# Tuning a minibinder against UPF0102 protein A2557_08610

An arginine, long and positively charged, sits in a loop between a helix and a strand of UPF0102 protein A2557_08610, from Candidatus Lambdaproteobacteria. A 92-residue minibinder is modelled against this site. All structures and binding changes here are computed predictions, not measurements.

Target sequence (possibly one domain of the protein): MGLFSKPKSTPALELGAVGERAAKKHLKAQGYKILESNYRCSLGELDLVATKGEFLVFVEVKTRTQQDPLLQMTKTKVERLRKLGLFYLEEKGIRDLQPRFDVIAVTKDGAKLGLEHLENAF

Starting binder: MSRRERRREQRQIRRDYNRAERHILRLAKEDFGPEEGERIADKVLDGVKDPGEFERRVRRVRRGLNRRQRKLFKRLVFHIRFFLMPYFGRLR

Here is the predicted structure of the unmutated complex.
């Protein structure tokens, strides 16, 4: 019997979860209704899907520490997310909302969180 | 980029465009009826090569629509901007 220990989450998993919780809290405070968290299908994953007014908003959450610069979305990633968005609309039968992509950038600096919400990011 | 890579990229762009276009045509036909929906979609999309031309066509078509039709058309245009516009000028 080796050491008696429990599995621990990794720092990356903890940072991602913090970022997603912060993003959801922000969206709710701004009047969005969250439809999906971590939506998965054969084409990939959508971090958050939300509605506000006439918009159906696909939200990509980027979480960083102050030491890591926020990376731009690659062209390939954007194209994949666009295909996922179309798949989502078709799967749910959504026709009366206007699709939009947003990015929420969450920066963790110790216990402090910064948040930037970029509407129509791409 | 090699010749083979360019051909592969063009086939993928065509597949993605065609899928998005089918979605657009379906929305147009549902909102405006089969004949008028297809006519509206063709007016804004047929042979369009760049976003500037598309936006000029959108303004022209909009002028001929009543208030209810303009609301439906606005939604259709948002779907085109989101799903098709990124491909304008990228097909051979």
């Amino acid at each position: 019997m080796g050491l008696f220990s429990k599995p621990k989450s990794t720092p990356a998993l903890e940072l991602g979860a913090v970022g997603e919780r912060a993003a959801k809290k922000h969206l709710k405070a701004q009047g969005y209704k969250i439809l999906e968290s971590n939506y998965r299908c054969s084409l990939g994953e959508l971090d958050l899907v939300a509605t506000k007014g006439e918009f159906l908003v696909f939200v990509e959450v980027k979480t960083r520490t102050q030491q890591d610069p926020l990376l731009q979305m690659t062209k390939t990633k954007v194209e994949r997310l666009r295909k996922l968005g179309l798949f989502y609309l078709e799967e749910k039968g959504i026709r009366d909302l206007q699709p939009r992509f947003d990015v929420i950038a969450v920066t963790k600096d110790g216990a402090k969180l910064g948040l930037e919400h970029l509407e129509n990011a791409f | 980029m090699s010749r083979r890579e360019r051909r592969r990229e063009q086939r993928q762009i065509r597949r993605d465009y065609n899928r998005a276009e089918r979605h657009i045509l379906r929305l147009a036909k549902e909102d405006f009826g089969p004949e008028e929906g297809e006519r509206i979609a063709d007016k804004v999309l047929d042979g369009v090569k760049d976003p500037g031309e598309f936006e000029r066509r959108v303004r022209r078509v909009r002028r001929g629509l009543n208030r209810r039709q303009r609301k439906l058309f606005k939604r259709l245009v948002f779907h085109i901007r989101f799903f098709l516009m990124p491909y304008f000028g990228r097909l051979r």

The binder's first helix runs past target Lys83, Leu86, Glu90 and the loop arginine, Arg95. Its fourth helix lies against both the target's helix and the strand carrying Gln98, Pro99 and Phe101. Each design is built on the running best and compared with it.

## The target's strand and neighbouring helix

Under F78H, predicted affinity moves upward. Binder Phe78 only rests against target Gln98, whereas histidine hydrogen-bonds to Gln98 and the backbone of Pro99, and touches both. A polar ring probably suits the strand's exposed bonding groups. This design becomes the running best.

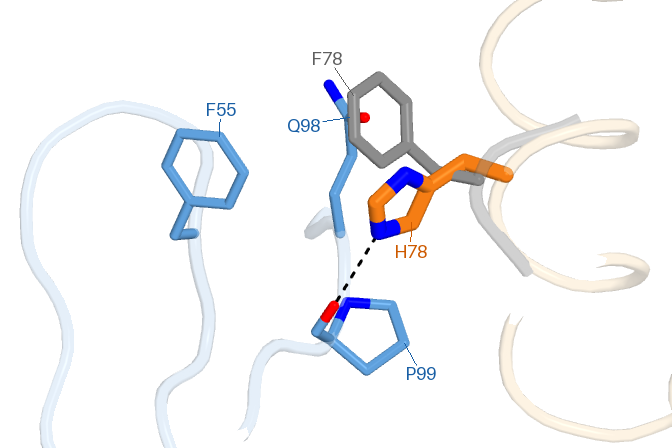
F78H beside target Phe55, Gln98 and Pro99, with the old side chain gray, the new one orange and target residues blue. In every panel, a dashed line is a polar contact in that particular model; the discussion ignores those that don't recur across predictions.

For P86A, predicted binding goes down. Binder Pro86 leans on target Arg82, which the smaller alanine hardly reaches. Lost contact or altered backbone geometry may be responsible.

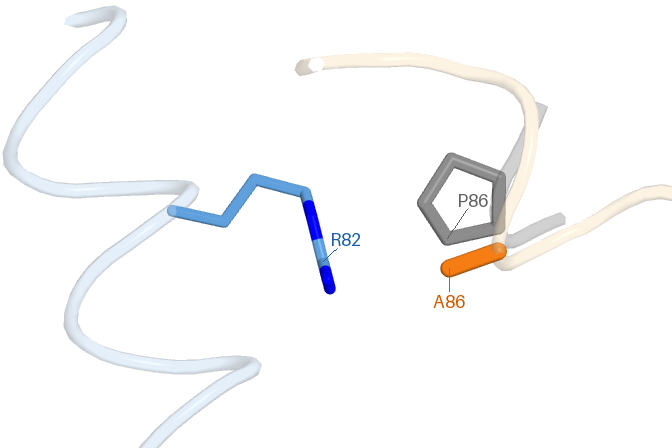
P86A beside target Arg82.

With D16R/Y87F, modelled binding comes out far weaker than for the running best. Binder Asp16 forms a salt bridge with target Lys83, while arginine pairs with target Glu79 instead. Binder position 87 loses its faint contact with Lys83. Putting a positive charge near that lysine is a plausible cost, though neither substitution is tested alone.

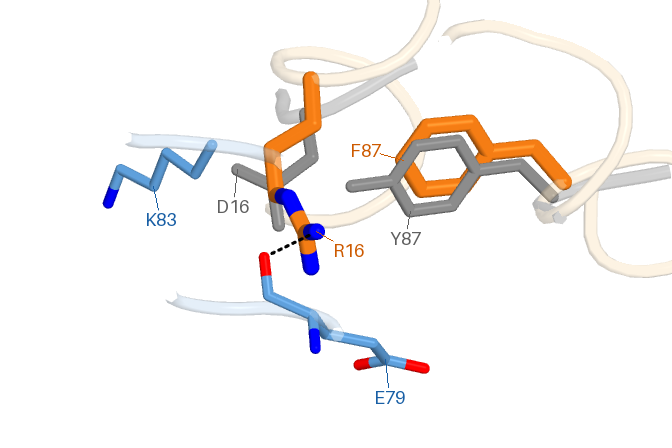
D16R/Y87F with target Glu79 and Lys83.

Next comes E30S/P86Q, and predicted affinity worsens. Binder Ser30 offers target Arg95 a hydrogen bond in place of glutamate's salt bridge and packing. Binder Gln86 touches target Glu79 as well as Arg82, but binder His78 loses its bond to Gln98. The missing charge pair may outweigh the added contact.

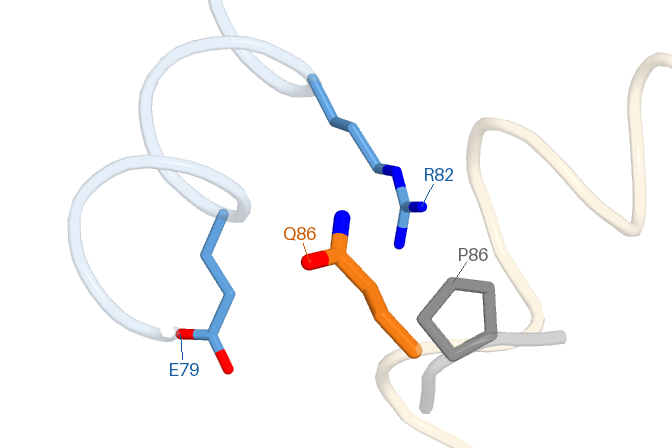
P86Q beside target Glu79 and Arg82.

F82Y weakens predicted affinity for the target. Like phenylalanine, binder Tyr82 lies against target Pro99, Arg100 and Phe101. It gains a hydrogen bond to target Asn120 but loses the backbone bond to target Arg82, and binder His78 lets go of Pro99. Accommodating the hydroxyl may disturb its neighbours.

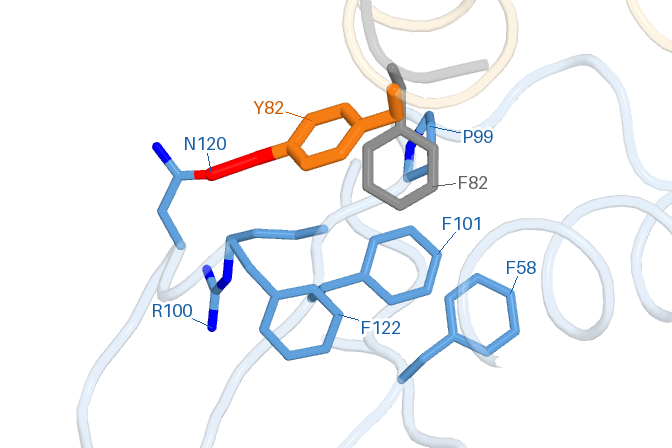
F82Y among target Phe58, Pro99, Arg100, Phe101, Asn120 and Phe122.

## The Arg95 loop and the adjacent surface

Under L27F/P86V, predicted affinity falls sharply. Binder Phe27 extends from target Arg95 to Glu90, and binder Val86 adds target Lys83 and Leu86 to its Arg82 contact. The whole binder shifts, forming new contacts elsewhere but separating its Arg19 from target Leu86 and Glu90. Extra contacts apparently do not make up for the displacement.

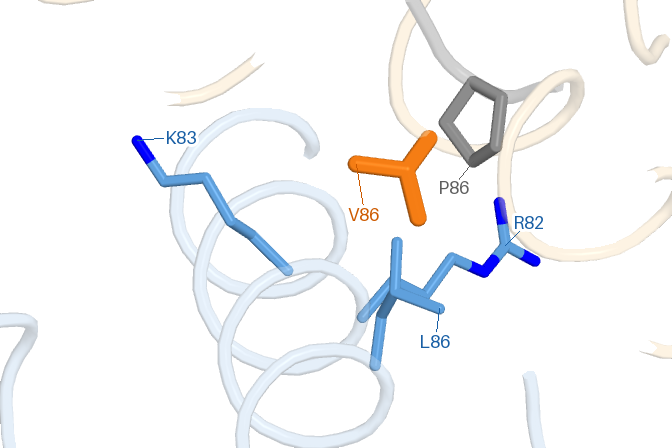
P86V near target Arg82, Lys83 and Leu86, with the old binder overlaid on the new pose.

For E30L/F83H, predicted binding goes down steeply. The binder can no longer be placed reliably, so its new contacts are unknown. The substitutions remove the acid facing target Arg95 and put a polar ring where binder Phe83 covers target Gly85, Leu86, Leu89 and Pro99. Either could be costly.

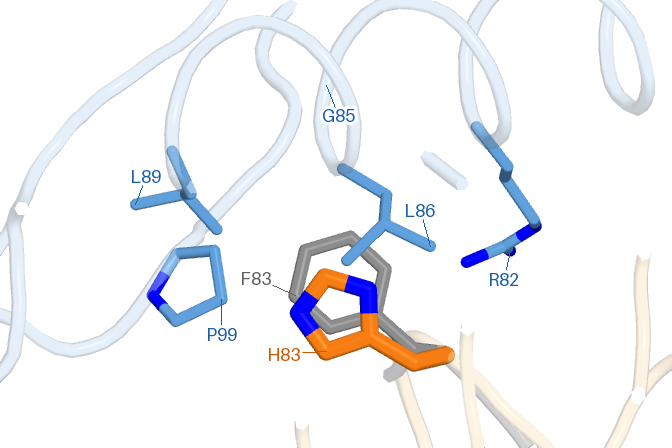
F83H with target Arg82, Gly85, Leu86, Leu89 and Pro99.

With E30D/F82Y, modelled binding comes out about equal to the running best. Binder Asp30 keeps the salt bridge to target Arg95, and binder Tyr82 again bonds to target Asn120. Since F82Y alone is unfavorable, the shorter acid seems to compensate. The pair is not kept.

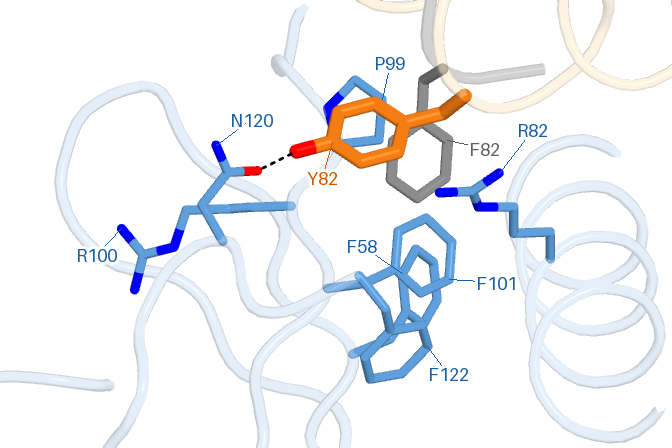
F82Y with target Arg82, Pro99, Phe101, Asn120 and nearby residues.

Next is R26A/E30L, and predicted affinity worsens greatly. Binder Ala26 removes a positive charge near target Arg95, which might seem helpful. But binder Leu30, while still touching Arg95, cannot form a salt bridge. That loss is a likely cause, although Arg26 may have value of its own.

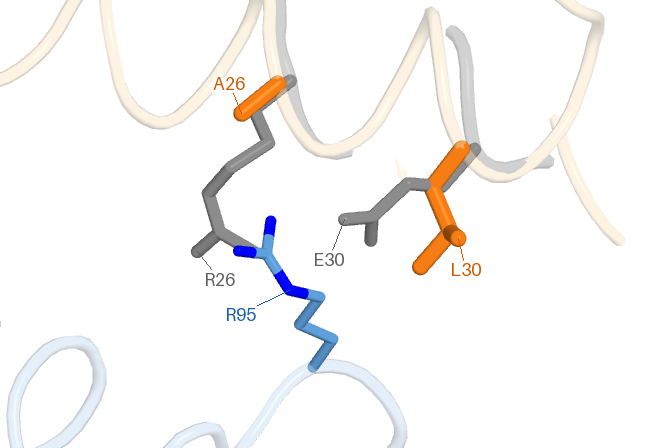
R26A/E30L beside target Arg95.

R26K leaves predicted affinity about as it is. The binder's lysine holds a positive charge near target Arg95, just as its arginine does, so little changes and Arg26 stays.

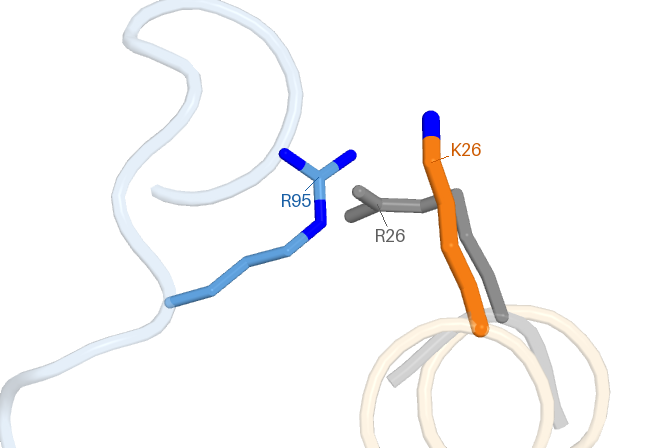
R26K beside target Arg95.

Under E30D/F82Q, predicted affinity rises. Binder Asp30 preserves the bridge to target Arg95. Binder Gln82 keeps the backbone bond to target Arg82, adds another hydrogen bond to it, and still touches Pro99 and Phe101. Binder Phe83 also reaches Phe101, while His78 loses its bond to Gln98. Comparison with E30D/F82Y suggests that glutamine fits here better than tyrosine, but the gain over the running best belongs to the pair. Both substitutions are carried forward.

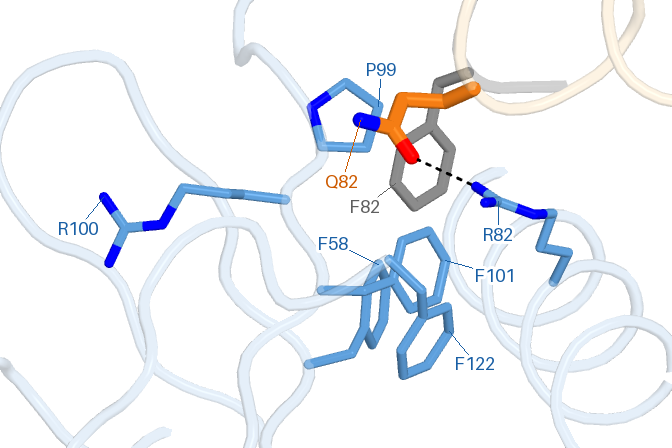
F82Q among target Phe58, Arg82, Pro99, Arg100, Phe101 and Phe122.

## The target's helical face and the interface margins

For D16I/F83K, predicted binding drops heavily, and no dependable arrangement of the complex emerges. Binder Ile16 cannot replace aspartate's salt bridge to target Lys83, and lysine at binder position 83 brings a charge to a nonpolar patch. Both look unfavorable, but their effects cannot be separated.

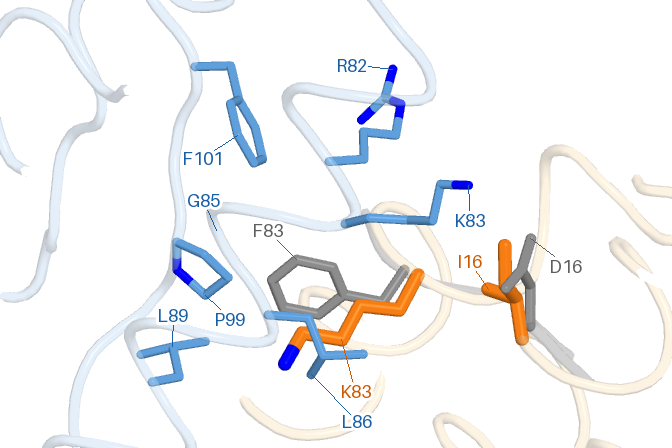
D16I/F83K overlaid on the earlier pose, with target Lys83, Leu86, Leu89, Pro99 and nearby residues.

With H23D/H78L, modelled binding comes out much weaker than for the running best, and the binder's placement is again uncertain. An acid replaces binder His23, which touches target Leu86, and might repel nearby target Glu90. Leucine's side chain cannot make binder His78's hydrogen bond to the target's Pro99 backbone.

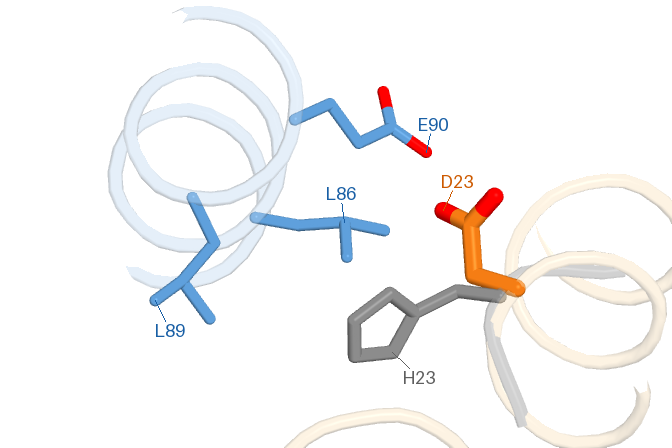
H23D overlaid on the earlier pose, beside target Leu86, Leu89 and Glu90.

Next comes L27Q/R90A, and predicted affinity worsens markedly. Binder Leu27 rests against target Arg95, which glutamine only grazes, and binder Ala90 gives up arginine's salt bridge to target Glu79. Support is lost at both ends of the interface, and either loss may matter.

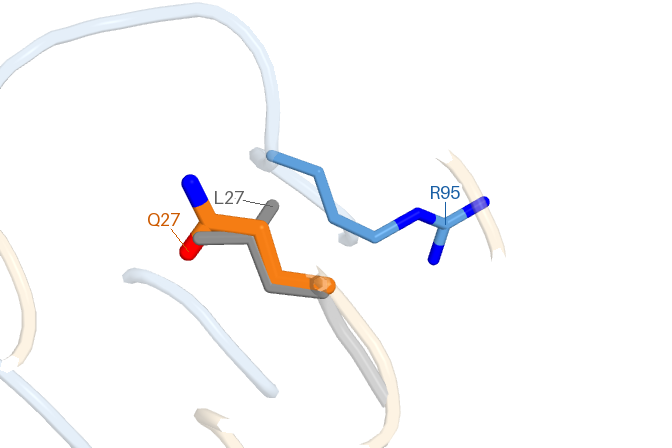
L27Q beside target Arg95.

D46E leaves predicted affinity essentially unchanged. Neither acid makes lasting contact with the target from this binder loop, and the substitution is not kept.

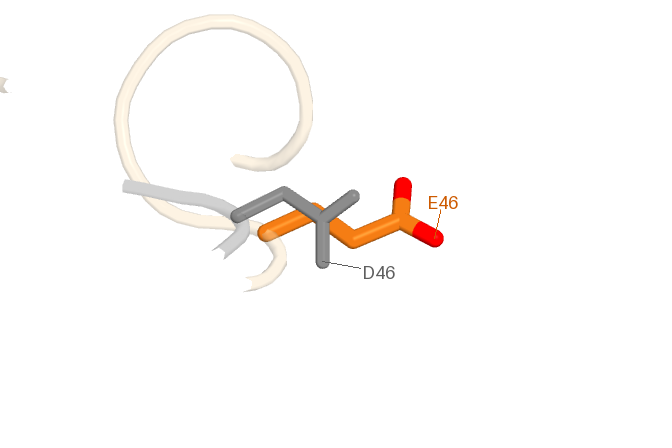
D46E, with no target residue close enough to draw.

Under R19F/L84V, predicted affinity moves upward. Binder Phe19 trades arginine's salt bridge with target Glu90 for packing against target Leu86, Phe87 and Glu90. Binder His23 now touches Leu89 and Glu90 and hydrogen-bonds to the latter, while binder Pro86 leaves target Arg82. Binder position 84 has no sustained target contact before or after. The new aromatic packing is the likelier explanation, though an indirect effect of valine remains possible. This design becomes the running best.

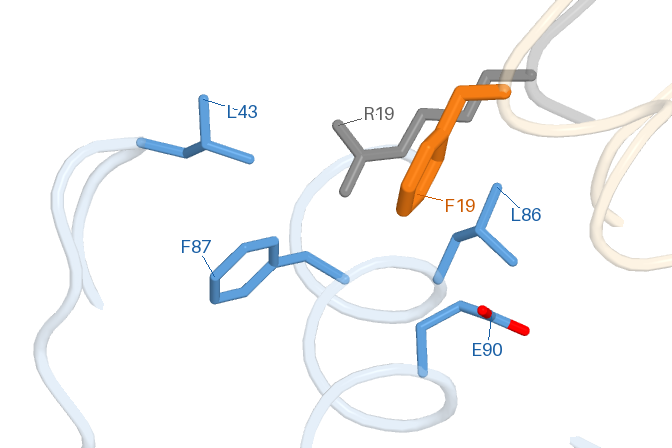
R19F among target Leu43, Leu86, Phe87 and Glu90.

For H23V, predicted binding goes far down. Binder Val23 still touches target Leu86 and Glu90, but lacks histidine's contact with Leu89 and its hydrogen bond to Glu90. Binder His79 also loses its bond to the target's Leu97 backbone. This position appears to need both reach and a hydrogen-bonding group.

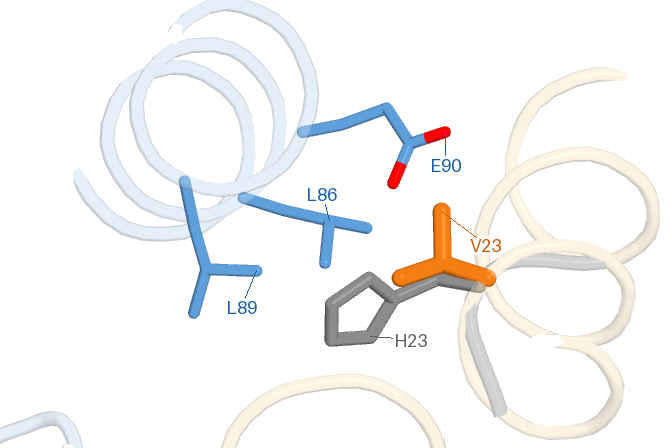
H23V beside target Leu86, Leu89 and Glu90.

With F83Y, modelled binding comes out far weaker than for the running best. Binder Tyr83 touches the same target residues as phenylalanine: Gly85, Leu86, Leu89, Pro99 and Phe101. The contacts therefore do not explain the drop, though burying a hydroxyl without a partner could.

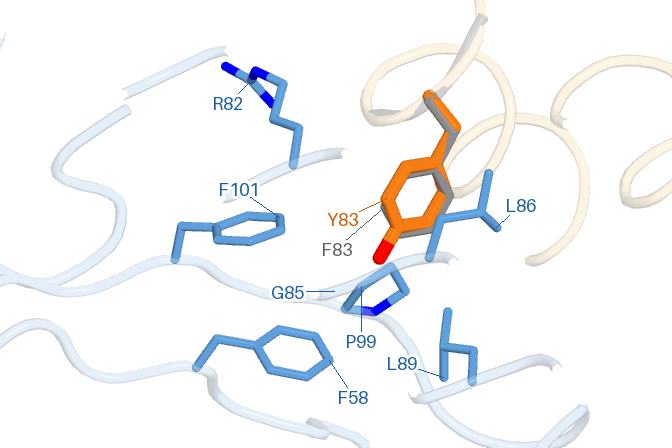
F83Y among target Gly85, Leu86, Leu89, Pro99, Phe101 and nearby residues.

## The interface as a whole

The best design carries R19F/E30D/F78H/F82Q/L84V. It is predicted to bind far better than the starting binder, with a confidently modelled interface.

Final binder: MSRRERRREQRQIRRDYNFAERHILRLAKDDFGPEEGERIADKVLDGVKDPGEFERRVRRVRRGLNRRQRKLFKRLVHHIRQFVMPYFGRLR

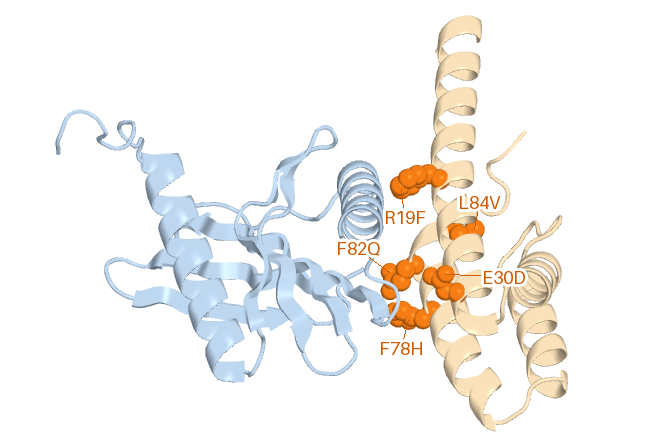
The final complex, with the target pale blue, the binder pale orange and side chains that differ from the start as orange spheres.

The predictions favor a nonpolar center bordered by well-matched polar groups. Binder position 83 wants phenylalanine on the patch around target Leu86, Leu89 and Pro99, and even an added hydroxyl is disfavored. Along the target's helix, they favor binder His23 bonded to Glu90, probably helped by Phe19 against Leu86 and Phe87. At the strand, they favor binder His78 bonded to the Pro99 backbone, with Gln82 rather than tyrosine linking Pro99 and Phe101 to target Arg82. Binder Arg75 and His79 hold the target's loop backbone, though neither is varied.

Around the edge, the favored designs keep an acid at binder position 30 and Leu27 against target Arg95, binder Asp16 opposite target Lys83, and binder Arg90 opposite target Glu79. That evidence comes from paired substitutions and is less certain. The predictions argue against breaking these charge pairs, replacing binder Pro86 or His23, or putting polar groups on the central patch.